Substitutions in a minibinder against a COQ10 START domain protein

The target was a Coenzyme Q-binding protein COQ10 START domain-containing protein, possibly just one domain of it. The site comprised a strand from R7 to D15, a loop from W63 to Y66, and helical residues between T120 and A153. All structures and binding effects described here were computed, not measured.

Target sequence: MRPVEYRFSTIWRIDAPVQDVWAAIQDSARWPEWWHNVERVDQLDAGSDQGVGAVQRYTWKGWLPYRLVFDMRVTRVEPLVALEGEATGDVEGAGRWSFSTGGHNLTVVRYDWCVRTNRTWMNALAPLLRPVFQWNHDAVMREGGAALARRLACASS

Starting binder: QPNFTFESDNEDEDSEEYRRKMAVLVAVMFAVVEAYEKFKKDDGGDDEEAEELLALFLALALSSALRYLKRQ

Predicted complex (target, then binder):
Amino acid sequence: MRPVEYRFSTIWRIDAPVQDVWAAIQDSARWPEWWHNVERVDQLDAGSDQGVGAVQRYTWKGWLPYRLVFDMRVTRVEPLVALEGEATGDVEGAGRWSFSTGGHNLTVVRYDWCVRTNRTWMNALAPLLRPVFQWNHDAVMREGGAALARRLACASS
Amino acid sequence: QPNFTFESDNEDEDSEEYRRKMAVLVAVMFAVVEAYEKFKKDDGGDDEEAEELLALFLALALSSALRYLKRQ
């Protein structure tokens, strides 16, 4: 049986400078402080001086009754433009954050997530559950973007 | 209050029908998992067999929920 691949893409438009949005996304150890679907982040490897090769273990708890635990290895850091990583663990694949500005105080963030799951029940039930997993991913990302916007608005005051 | 907008590659994400359907399916998943966790605690079963049993219960419950939603 071939593992099922999931490809999800989302866009955030946040009223904040790109430098602030970038710093918040890059500092994933602090994600649990504002992104409550991120239950835990453990730094496993600091990587090189630009952050490439860094490894963090994420525990995600979305809106569905399970946790996903996986490691992200940072594979590309292009400051203020892109962050990429490879996932291993409960999911395997890749994630890419892309940043651009729509003006001096508007940041557009695209997140592309392409993974397959290593959980037997997720693969077995994929024909039934794909729309639910899409919904859950969208809900997690929507809450994260809204929470980040709130956090950055408070910090600027 | 801060300006924030969200888009996804799921075109139906904002529809009321989509949200109602997802709410039902998610509620079913929680109910199945809750029942399964009670069963697992009482039986002390093997993790591998337990995951297969969970998949079976989810398949049955979600298939029933989808048939119900299709009639609506």

The 72-residue binder paired its N-terminal strand with the target's strand and laid two helices against a largely hydrophobic surface. Each trial changed binder residues in the best design so far, initially the starting sequence, and was compared with that design.

In trial 1, L62->M in the second helix left predicted affinity about the same. Methionine kept leucine's contact with target L129 and also reached L128, but the extra reach brought no evident benefit, and leucine stayed.

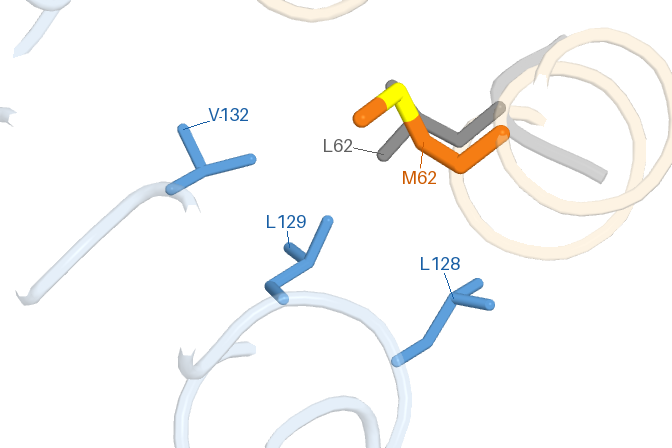
L62->M with target L128, L129 and V132; close-ups show the old side chain in gray, the new one in orange and target residues in blue. Throughout, dashed lines are the polar contacts of just the one model drawn; some don't hold up in repeat predictions, and the text doesn't count them.

Trial 2, A55->I in the same helix, was predicted to boost binding. Alanine had touched only target W121, whereas isoleucine also packed against A124 and L125. Fuller coverage of this hydrophobic patch probably outweighed the loss of binder E51's salt bridge to target R119 and of the contacts that binder E51 and L58 had made with W121. This became the best design so far.

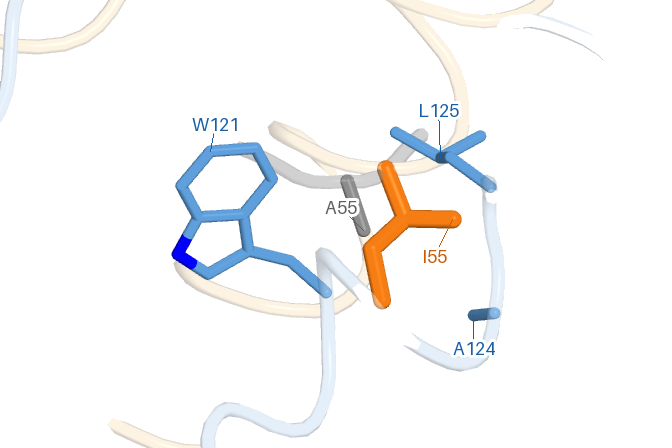
A55->I with target W121, A124 and L125.

Trial 3 combined D9->Y, in the loop after the strand, with V26->I in the first helix, and predicted affinity was much lower. Tyrosine kept a backbone hydrogen bond to target S9 but traded aspartate's contacts with F8 and Q134 for I11 and R110. Isoleucine met target L64 and W135 as valine had, while binder Y18 lost W135. Neither substitution could be blamed alone, and both were dropped.

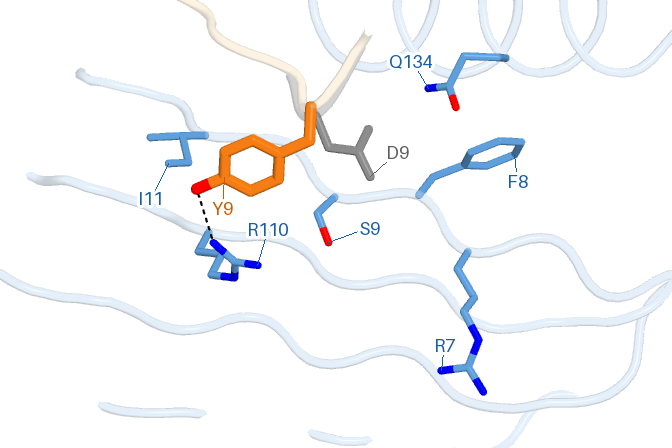
D9->Y with target F8, S9, I11, R110 and Q134.

With I55->A and L62->I, trial 4 underperformed in silico. Alanine only grazed target L125, giving up isoleucine's broader packing, although binder L58 regained W121. Position 62 still met target L129. Given trial 2, the reversal at 55 was the likelier cause, and I55 and L62 were retained.

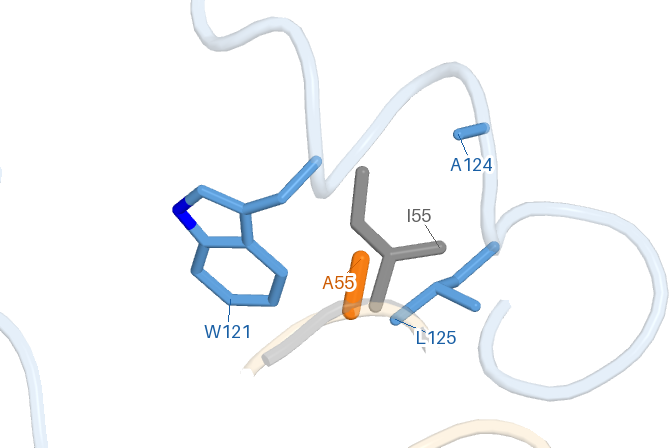
I55->A with target W121, A124 and L125.

Trial 5 made N3->Q and E7->L, and the binder was less likely to bind, by the model. Both positions kept their backbone hydrogen bonds to the target strand, but glutamine lost asparagine's packing on target D15, and leucine could not form glutamate's salt bridge with R13. Either loss may have mattered, and the pair was discarded.

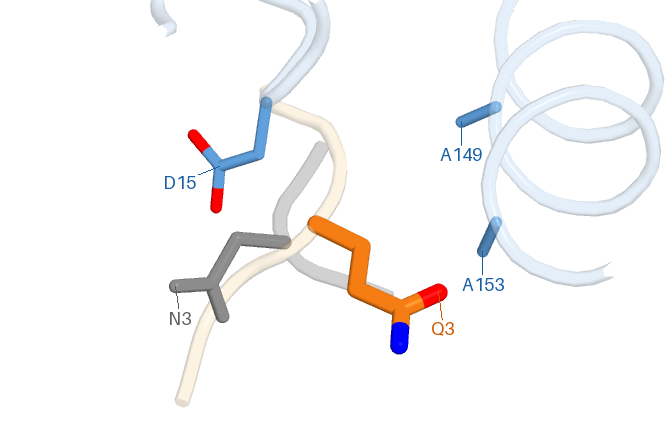
N3->Q with target D15, A149 and A153.

In trial 6, F6->M in the strand and M22->L in the first helix were predicted to diminish binding sharply. Methionine at 6 had the same target neighbours as phenylalanine (T10, W12, D138, M141 and R142), though it may have filled the space less well than a flat ring. The shorter leucine at 22 kept target V132 but lost P131 and W135. Binder D9 also lost some of its hold on the target strand. Neither substitution was kept.

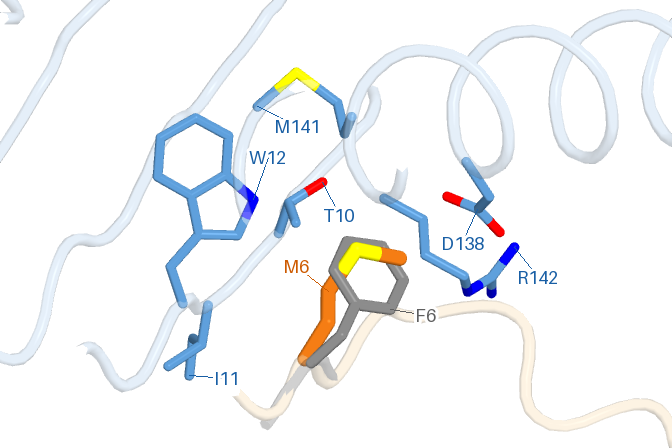
F6->M with target T10, W12, D138, M141 and R142.

E13->F, in the loop before the first helix, made no appreciable difference to predicted binding in trial 7. A salt bridge to target R142 gave way to packing against W135, D138, A139 and R142, apparently an even exchange. Glutamate remained.

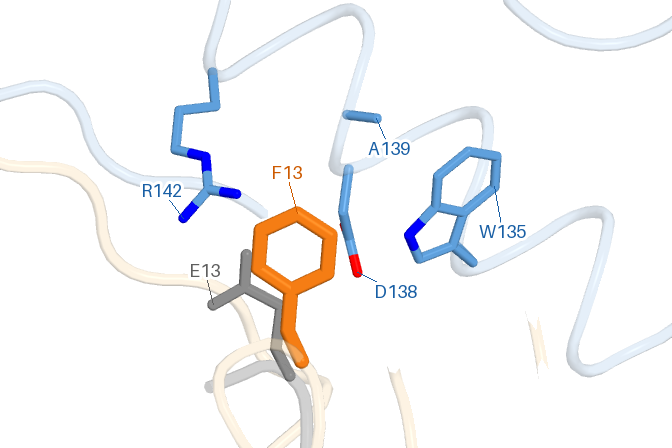
E13->F with target W135, D138, A139 and R142.

Predicted affinity was lower after M29->F in the first helix, in trial 8. Phenylalanine kept methionine's contacts with target P65, W121 and L129 and added Y66, so the contacts did not explain the decline. A flexible chain may fit between the target's loop and helix better than a rigid ring, and M29 stayed.

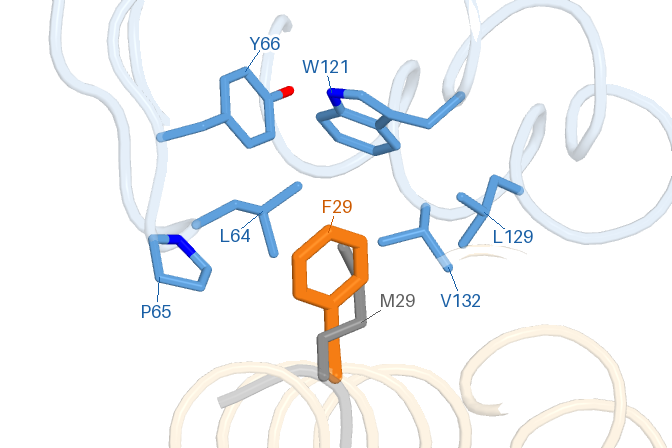
M29->F with target P65, Y66, W121 and L129.

Trial 9 introduced P2->T and L58->P and badly underperformed in silico, with no reliable placement on the target. P2 had made no consistent contact in the best design so far, whereas L58 had packed on target L125. Proline lacks the backbone NH needed within a helix, so disruption of the second helix was a plausible, untested explanation. Both were dropped.

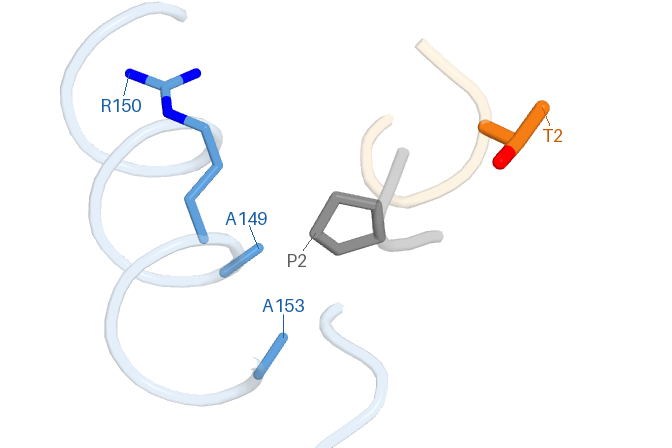
P2->T, with the variant laid onto the earlier pose, beside target A149, R150 and A153.

Trial 10, F6->Y, left the design about as likely to bind, by the model. The ring kept its packing and tyrosine hydrogen-bonded to target D138, while binder S8 lost its bond to that residue and binder N10 gained one. The hydroxyl seemed to rearrange the polar network without improving it, so F6 was retained.

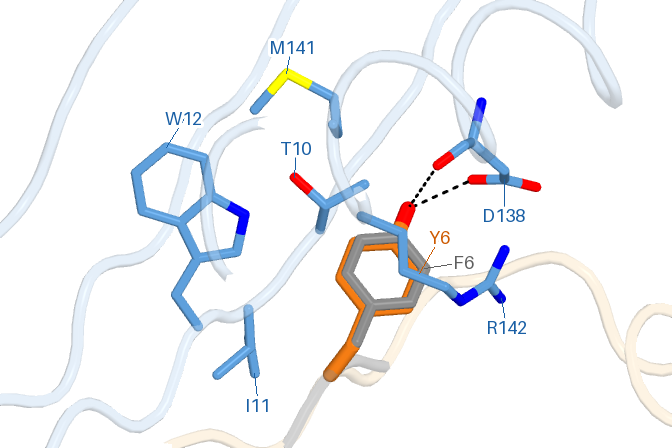
F6->Y with target T10, W12, D138, M141 and R142.

Trial 11 placed L54->F and A59->G in the second helix, and the result outperformed the best design so far in silico. Leucine at 54 had made no lasting contact, but phenylalanine packed on target W121, and binder L58 regained that tryptophan too. Glycine, like alanine, only brushed target L125 and L128. Better burial of W121 was a reasonable explanation, although the substitutions were not tested separately. Both were carried forward.

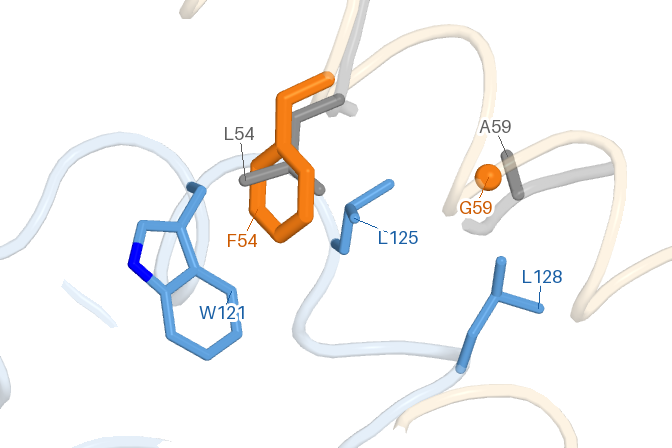
L54->F and A59->G with target W121, L125 and L128.

The loop substitutions D9->E and N10->L of trial 12 were predicted to diminish binding. The longer glutamate formed a salt bridge with target R110 but lost aspartate's hydrogen bonds to S9 and Q134. Leucine packed on Q134 as asparagine had. The new charge pair was evidently not enough to offset the other changes, and the earlier loop was kept.

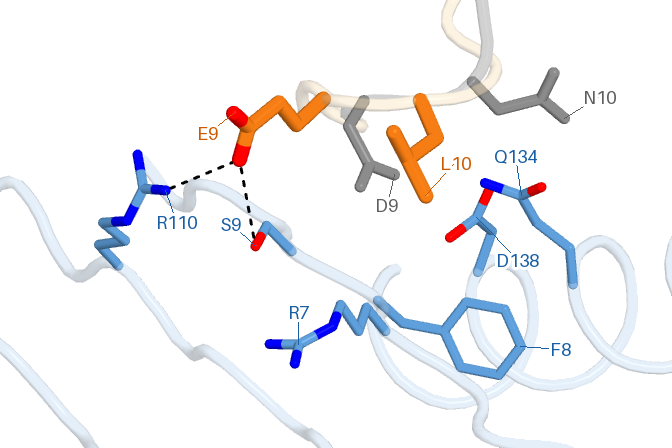
D9->E and N10->L with target F8, S9, R110, Q134 and D138.

With E7->Y and D9->H in trial 13, predicted affinity was essentially unchanged. Tyrosine kept the backbone bond to target I11 and packed against it, but gave up the R13 salt bridge. Histidine scarcely reached target S9, losing aspartate's hydrogen bonds along with its like-charge proximity to D138. Gains may have balanced losses, but this cautioned against blaming earlier declines solely on the polar contacts of E7 or D9. Neither substitution was adopted.

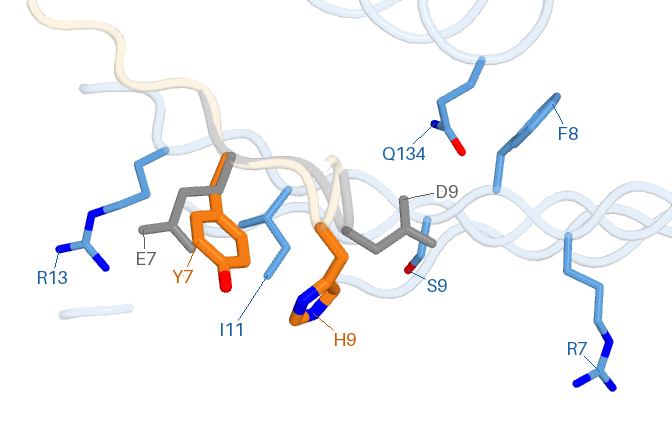
E7->Y and D9->H with target S9, I11, R13 and Q134.

Trial 14, Y18->L in the first helix with I55->L in the second, was far less likely to bind, by the model, and gave no trustworthy pose. Y18 had packed on target W135, and I55 on W121, A124 and L125. Losing the ring or changing the branching could have spoiled the fit, but there were no new contacts to judge by. Both were discarded.

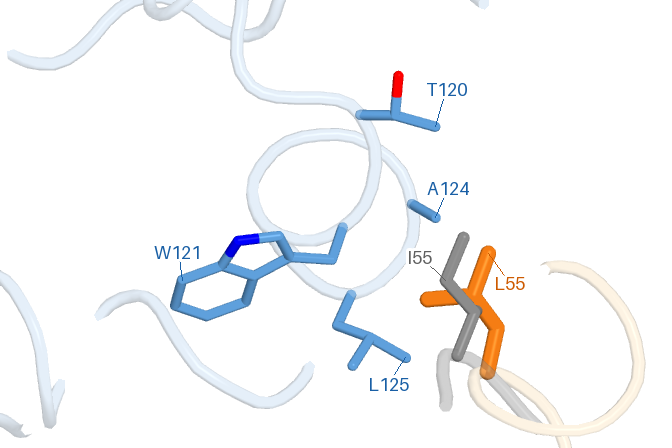
I55->L with target T120, W121, A124 and L125.

In trial 15, T5->E in the strand and R19->Q in the first helix gave higher predicted affinity. Glutamate kept threonine's backbone bond to target R13 and added packing against it, placing an acidic side chain by a basic one. Glutamine hydrogen-bonded to target W135, where arginine had made no stable contact. Either could have contributed, and this became the best design so far.

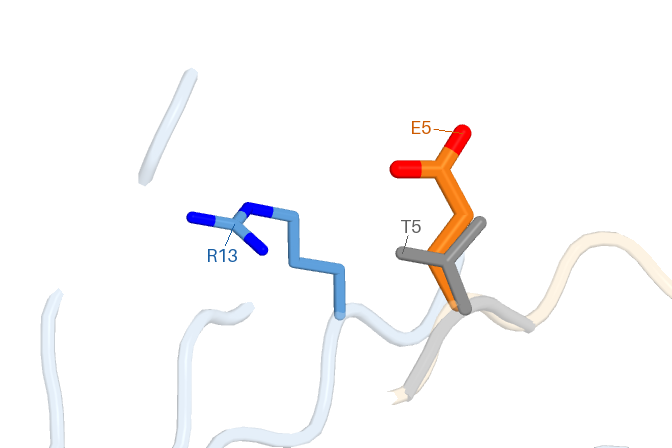
T5->E with target R13.

P2->V with F6->K underperformed in silico in trial 16. Lysine formed a salt bridge with target D138 but abandoned phenylalanine's packing on T10, W12, M141 and R142. Proline had lain against target A149 and R150, whereas valine moved onto the patch around W12 and I14 previously covered by binder F4, and binder N3 switched its backbone pairing from target D15 to R13. The strand appeared to have slipped by two residues, perhaps because lysine suited the ring's pocket poorly. The pair was dropped.

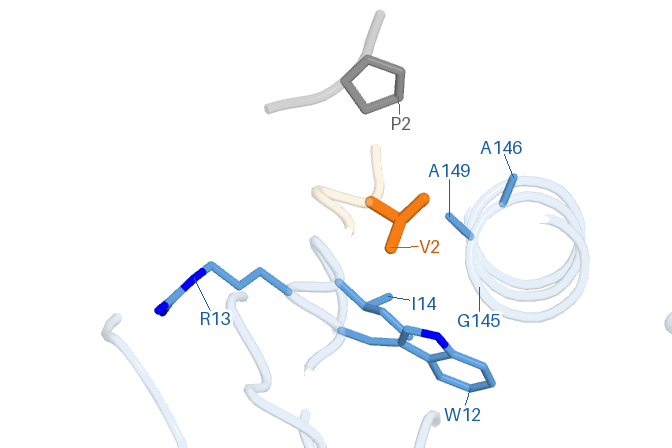
P2->V, with the old binder laid onto the new pose, beside target W12, I14, G145, A146 and A149.

Trial 17 paired E7->D with M22->W, and predicted affinity fell steeply, with no dependable pose. E7 had paired with the backbone of target I11, and M22 had nestled against P131, V132 and W135. Aspartate is a poor strand former and tryptophan may have been too bulky, but the cause was unresolved, and neither was kept.

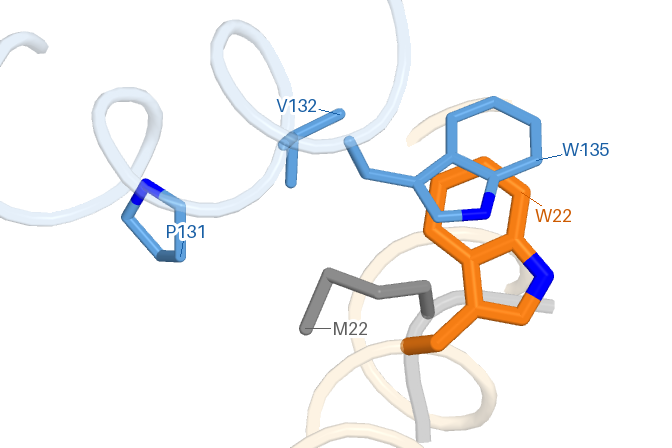
M22->W, with the variant laid onto the earlier pose, beside target P131, V132 and W135.

The best design overall came from trial 15 and carried T5->E, R19->Q, L54->F, A55->I and A59->G. It far outperformed the starting binder in silico, and its interface was predicted with confidence.

Final binder: QPNFEFESDNEDEDSEEYQRKMAVLVAVMFAVVEAYEKFKKDDGGDDEEAEELFILFLGLALSSALRYLKRQ

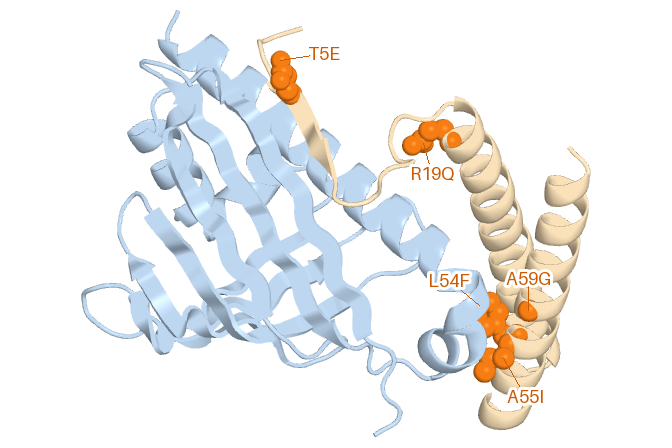
The final complex, with the target in pale blue, the binder in pale orange and side chains that differ from the start as orange spheres.

The predictions favored a binder strand paired through positions 3, 5, 7 and 9 with target D15, R13, I11 and S9, with F4 and an aromatic residue at 6 packing around target W12. In the first helix they favored keeping Y18, M22 and V26 around target W135, and M29, F30 and V33 against the target loop. In the second they favored substantial hydrophobic side chains on target W121 and L125, with isoleucine at 55 the best-supported choice, alongside F54 and L58. E5 with Q19, and F54 with G59, were supported only as pairs. Positions 13 and 62 tolerated some variation. The predictions argued against phenylalanine at 29 and, from combined substitutions only, against non-aromatic residues at 6, leucine or tryptophan at 22, leucine at 18 or 55, and proline at 58. An added contact or salt bridge did not by itself ensure higher predicted affinity.